# A nanobody against the helical surface of CutA

The surface covered by this nanobody is formed by two helical stretches and neighbouring loops of the divalent-cation tolerance protein CutA, from a Thorarchaeota archaeon.

Target sequence: MKEYIIAITTCPEAESYKLAQILVDTKVCACVNIIPSVKSVYNWKGDIITDSEAILFIKTEARFEEMLKSVITKNHSYELPEFIVLKIESGSKDYLEWISANLLMPSS

Starting nanobody: QVQLVESGGGLVQPGRSLRLSCAASGYIDDFFIMAWYRQAPGKQRELVASIVSGGPSLYADSVKGRFTISRDNGKNTVYLQMNSLKPEDTAVYYCNVITLKYWGQGTQVTVSS

This is the structural model for those sequences.
Amino acid sequence: MKEYIIAITTCPEAESYKLAQILVDTKVCACVNIIPSVKSVYNWKGDIITDSEAILFIKTEARFEEMLKSVITKNHSYELPEFIVLKIESGSKDYLEWISANLLMPSS
Amino acid sequence: QVQLVESGGGLVQPGRSLRLSCAASGYIDDFFIMAWYRQAPGKQRELVASIVSGGPSLYADSVKGRFTISRDNGKNTVYLQMNSLKPEDTAVYYCNVITLKYWGQGTQVTVSS
Repeated sequence: MKEYIIAITTCPEAESYKLAQILVDTKVCACVNIIPSVKSVYNWKGDIITDSEAILFIKTEARFEEMLKSVITKNHSYELPEFIVLKIESGSKDYLEWISANLLMPSS
Repeated sequence: QVQLVESGGGLVQPGRSLRLSCAASGYIDDFFIMAWYRQAPGKQRELVASIVSGGPSLYADSVKGRFTISRDNGKNTVYLQMNSLKPEDTAVYYCNVITLKYWGQGTQVTVSS
């Protein structure tokens, strides 16, 4: 049984479309939803920082997690890019099959 | 433009090893993924292994633990080390950059006694 995940990263809004296109083009994921105009509040090196950025929701299979992380890290401008993975508990069969059809597919 | 040439195939007995090579001519972008595929007669081409430059590798379940993909950054060459070969591994093996749309001739691997 295939396991599906959502990977989450954040980036400057101006870089979001380019990063999403790279990810989809390499077929390490099937789809990236870009959520723009996100306000982030966090502690960084002792200071409370407020930033404006975008969230990327990245849909793929669990077996691509490490490769996806590597592609993001190589193409991300942040020193410590966010990379968080959520397991997809369930979804419509046709949609999940569409995700699989748009990845690096072994034929077997 | 990039050209990829596969080599290293042959006829071997079950349980033996082969090392396939994929030589690339020209520049390959640092964030691309290189892969080995195989196609047995009458079957669809399947992904066998893939590698991100300087990063992790992905393997088909049927070859995990037996095959190893690697890349020599200095020689712009990708390898597939195939250990514990089985008759089921008989196929033409192709290397490709994930984003390319054409295939070379490949290299034949035949595992038979």

Residues are numbered sequentially along each chain, without an antibody numbering scheme, and mutations always belong to the nanobody. All structures and effects described here were computed, not measured. Each variant was made from the best design so far and compared with it.

## The CDR1 and CDR2 loops

I33Y+L58F, in CDR1 and CDR2 respectively, was predicted to be harmful. Neither the starting design nor this variant could be placed reliably on CutA, so contacts could not explain the difference. The starting design was kept.

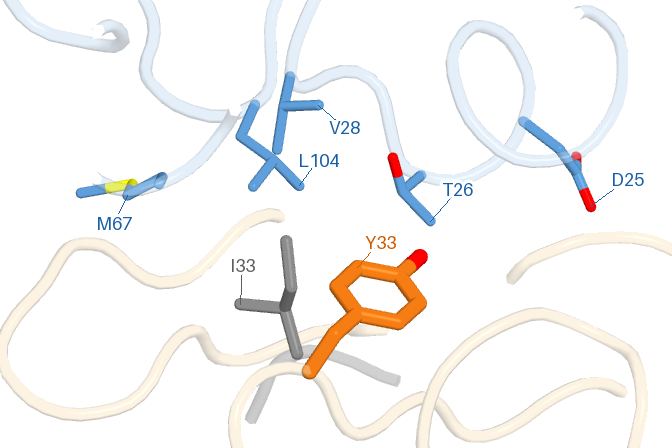
I33Y near target D25, T26, V28, M67 and L104, with the old side chain gray, the new one orange and target residues blue. The close-ups each come from a single predicted structure, whose polar contacts are dashed; the text goes by what most predictions agree on, which may be fewer bonds.

F32I+V52T was expected to be a stronger binder and became the best design so far. A credible complex now appeared, with I32 in CDR1 against target T26 and V71. In CDR2, T52 met target M67 and S70 and hydrogen-bonded to the latter. Threonine resembles valine in shape but adds a hydroxyl, which plausibly suited this partly polar spot.

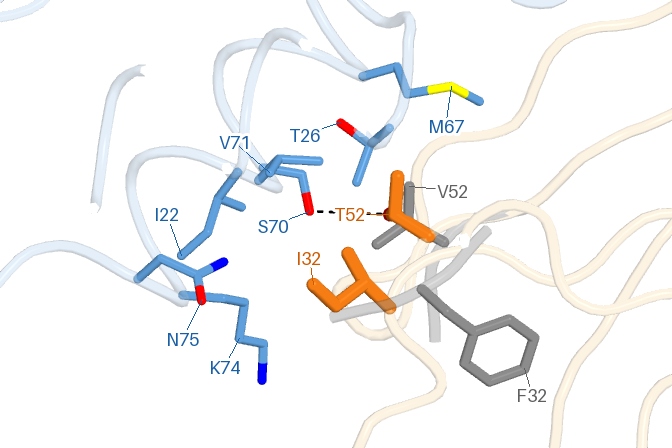
F32I and V52T with target residues including T26, M67, S70 and V71.

P56A+T99N strengthened predicted binding and was carried forward. Alanine kept proline's contacts with target E66 and M67 but lost S70. In CDR3, T99 had only grazed target D25, whereas the amide of N99 hydrogen-bonded to its backbone. That bond may have helped, though the two mutations were not separated.

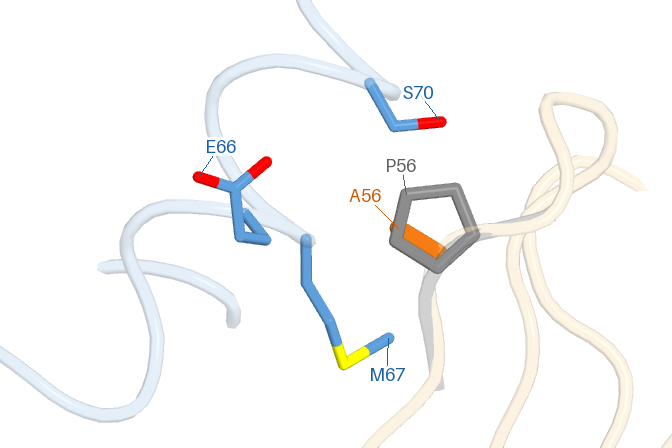
P56A beside target E66, M67 and S70.

## CDR2 and the patch around target M67

S50D+G55N was predicted to be very harmful and was dropped. S50 had lightly touched target M67, L104 and M105, and G55 had brushed target S70, but the variant had no reliable placement. A carboxylate among three nonpolar side chains could have been costly, as could losing a flexible glycine.

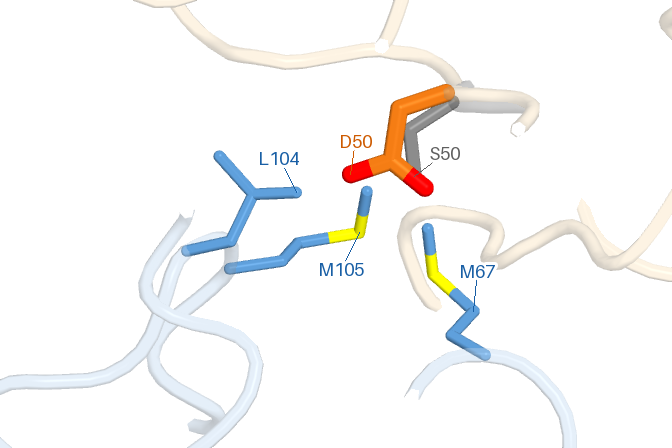
S50D laid onto the earlier design's pose, near target M67, L104 and M105.

With S57I+L58D, predicted binding was much weaker, and the pair was discarded. S57 had only skimmed target M67, while L58 had rested against target R63, F64 and M67. The modelled complex became uncertain, perhaps because aspartate could not replace leucine's nonpolar contacts, even with an arginine nearby.

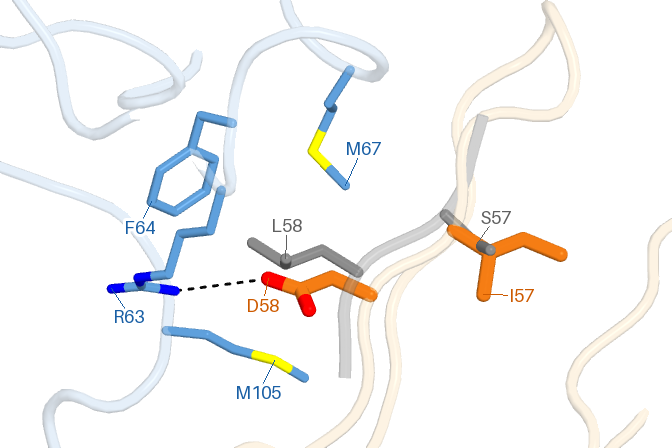
S57I and L58D with target R63, F64, M67 and M105.

I33E+L58K was expected to be a much weaker binder and was not kept. I33 had lain against target T26, M67 and L104, so both mutations put charges into largely nonpolar surroundings. The cost of stripping water from them may explain why no dependable pose remained.

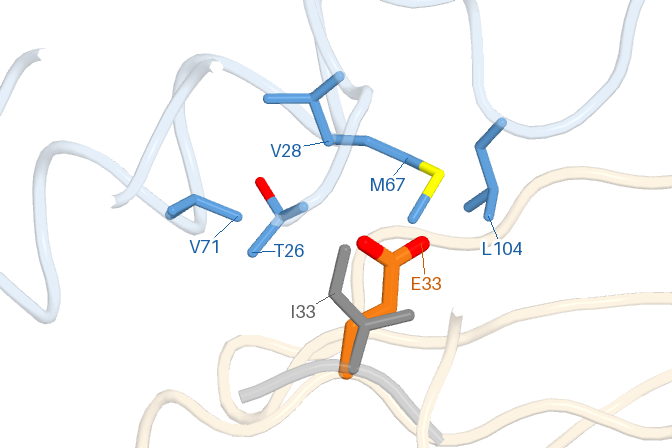
I33E laid onto the earlier design's pose, among target T26, V28, M67, V71 and L104.

S50A+T52I+L58M was predicted to be harmful and was set aside. A50 kept serine's light contacts, and M58 retained target F64 and M67 but lost R63. I52, lacking a hydroxyl, gave up the side-chain hydrogen bond to target S70 and reached V71 and K74 instead of M67.

Elsewhere, the nanobody's F31 met target N75, and S53 and A56 gained backbone hydrogen bonds to target K74 and S70, respectively. However, its I32 left target T26 and V71, and the new contacts apparently did not offset the losses.

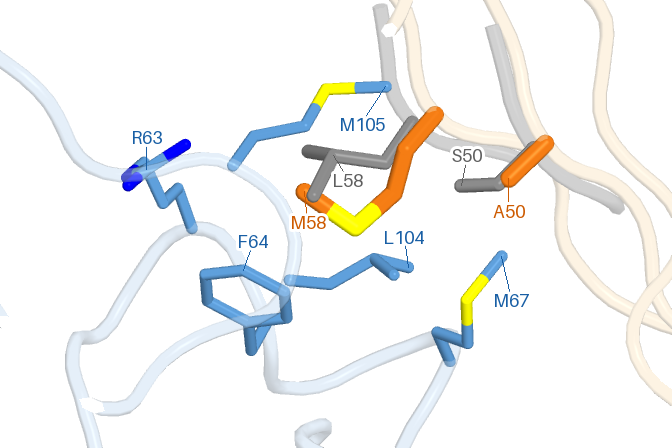
S50A and L58M near target R63, F64, M67, L104 and M105.

Predicted binding was much weaker for I32A+L58W, which was also left behind. The variant could not be positioned with confidence. Alanine may have been too short to preserve isoleucine's contacts with target T26 and V71, and tryptophan too bulky for leucine's place beside target F64.

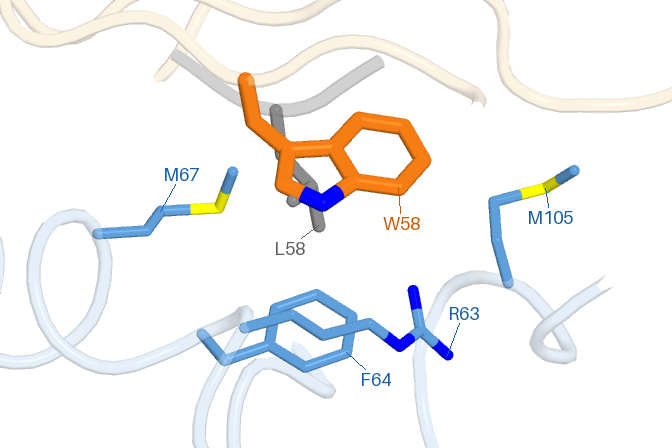
L58W beside target R63, F64, M67 and M105.

## Target T26, target K74 and the edge of CDR1

I33V+S53D+I98V was predicted to be helpful and became the best design so far. V33 kept target T26 and M67 but released L104, while V98 in CDR3 held L104 and added T26 and K27. S53 had hardly reached target K74, whereas D53 lay against it, pairing opposite charges. T52 also gained target V71. Smaller side chains and charge attraction may both have allowed a closer fit.

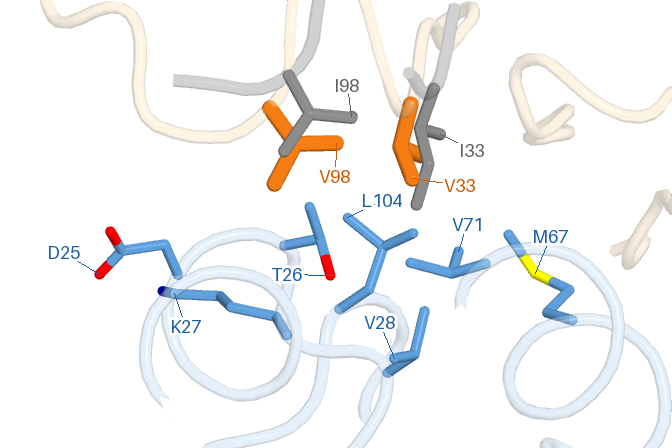
I33V and I98V with target residues including T26, K27, M67 and L104.

D30G+F31I gave stronger predicted binding and was carried forward. Neither CDR1 position touched CutA consistently before or after, so contacts did not explain the gain. An effect on loop shape was one possibility.

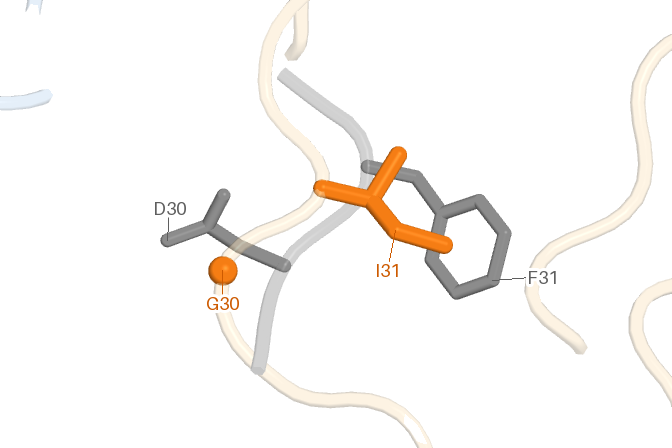
D30G and F31I, with no target residue close enough to be drawn.

## The helix from target R63 to N75

G54A+L58R was expected to be a much weaker binder and was not adopted. G54 had sat lightly against target S70, and L58 against target R63, F64 and M67. The variant's placement was uncertain. Arginine would have brought positive charge near target R63, although alanine might also have constrained CDR2.

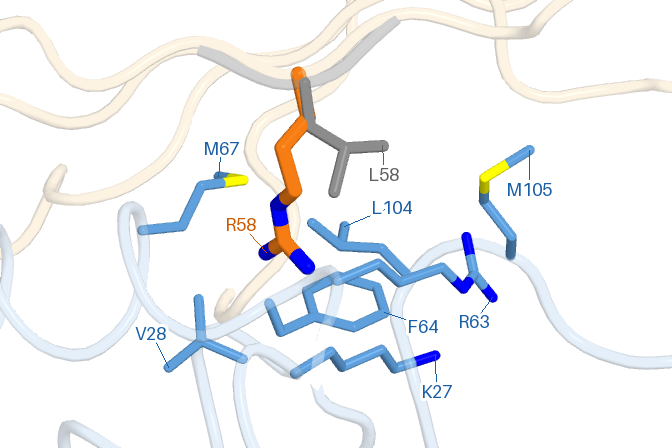
L58R laid onto the earlier design's pose, near target residues including R63, F64 and M67.

For T52Q+S57H, predicted binding was much weaker, and neither mutation was retained. No trustworthy complex emerged. Glutamine can form hydrogen bonds, but it may have been too long to reproduce threonine's fit against target M67, S70 and V71. Histidine also added bulk where serine had just brushed target M67.

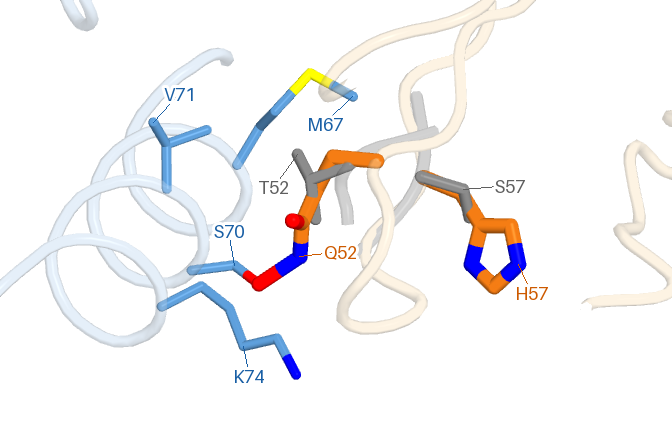
T52Q and S57H with target M67, S70, V71 and K74.

I32F+A56P, which restored two starting residues, was predicted to be very harmful and was dropped. F32 kept the contacts I32 now made with target I22 and T26 but lost V71. P56 added target E66 and S70 to alanine's contact with M67. Meanwhile, S50 lost target M67, T52 lost target V71, and D53 lost a hydrogen bond to target N75, suggesting that the rings disturbed the surrounding fit.

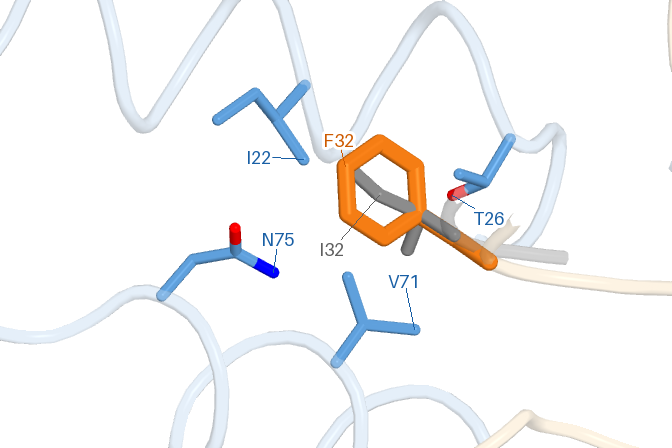
I32F near target I22, T26, V71 and N75.

G54N+A56Y weakened predicted binding and was not kept. N54 lay against target S70 and K74, where glycine had only skimmed S70, and Y56 extended alanine's contact with target M67 to E66 and S70. Yet S50 lost target M67, so the added bulk may have displaced the rest of CDR2.

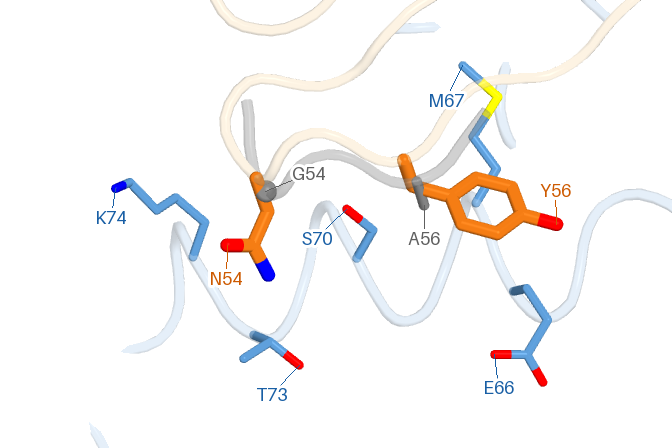
G54N and A56Y along target E66, M67, S70, T73 and K74.

## CDR2, CDR3 and the target loops

G54S+L58F+V98F was expected to be a much weaker binder and was discarded. The pose became unreliable, leaving the cause unclear. Aromatic rings may have crowded both the site of L58, by target F64, and that of V98, by target T26, K27 and L104. Serine also replaced a flexible glycine near target S70.

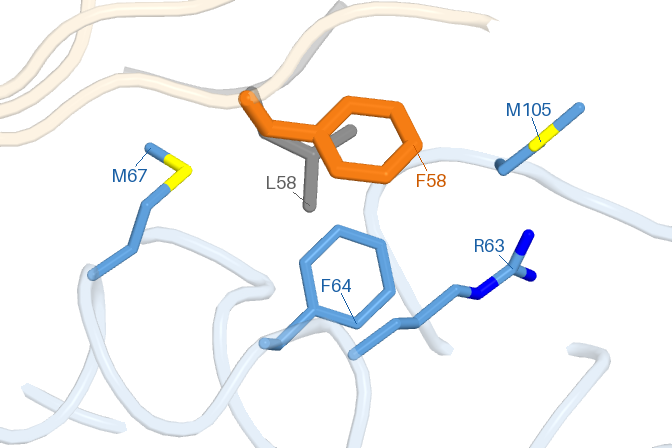
L58F beside target R63, F64, M67 and M105.

S57G+V98Y was predicted to be very harmful and was not adopted. Glycine kept serine's faint contact with target M67. Y98, however, lost valine's contacts with target K27 and L104 and only grazed T26, which neighbouring N99 also lost. Tyrosine was probably too large for this spot, though glycine could have loosened CDR2.

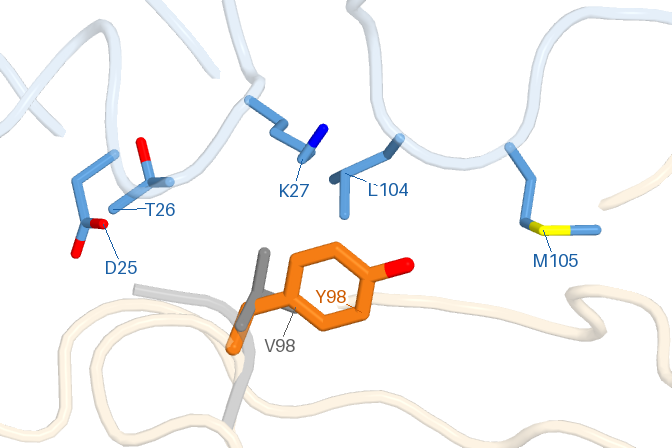
V98Y near target D25, T26, K27, L104 and M105.

## The whole interface

The best design overall combined D30G+F31I+F32I+I33V+V52T+S53D+P56A+I98V+T99N. Its predicted binding was much stronger than that of the starting design, and its interface was modelled with confidence.

Final nanobody: QVQLVESGGGLVQPGRSLRLSCAASGYIDGIIVMAWYRQAPGKQRELVASITDGGASLYADSVKGRFTISRDNGKNTVYLQMNSLKPEDTAVYYCNVVNLKYWGQGTQVTVSS

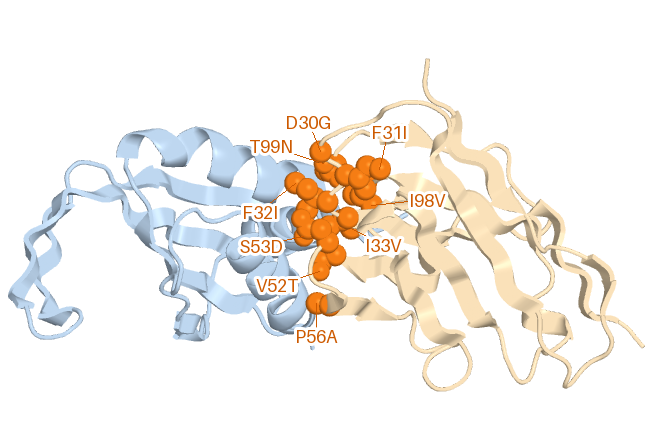
The final complex, with the target pale blue, the nanobody pale orange and side chains that differ from the start as orange spheres.

The predictions favored compact, nonpolar nanobody side chains at the centre: I32 against target I22, T26 and V71, V33 against T26 and M67, and V98 against T26, K27 and L104. L58 covered target R63, F64 and M67, and every variant replacing it was predicted to bind more weakly. Framework L47, never varied, covered target L104 and M105, while the small S50 and A56 fitted against target M67.

Around this centre, the favored side chains were short and polar: T52 hydrogen-bonded to target S70, D53 met target K74 and hydrogen-bonded to N75, and N99 lay against target D25 and T26.

Because mutations always came in groups, individual preferences remained inferences. Taken together, the predictions argued against charges at nanobody positions 33, 50 and 58, aromatic rings at 32, 33, 56, 58 and 98, and larger side chains at 52 and 54.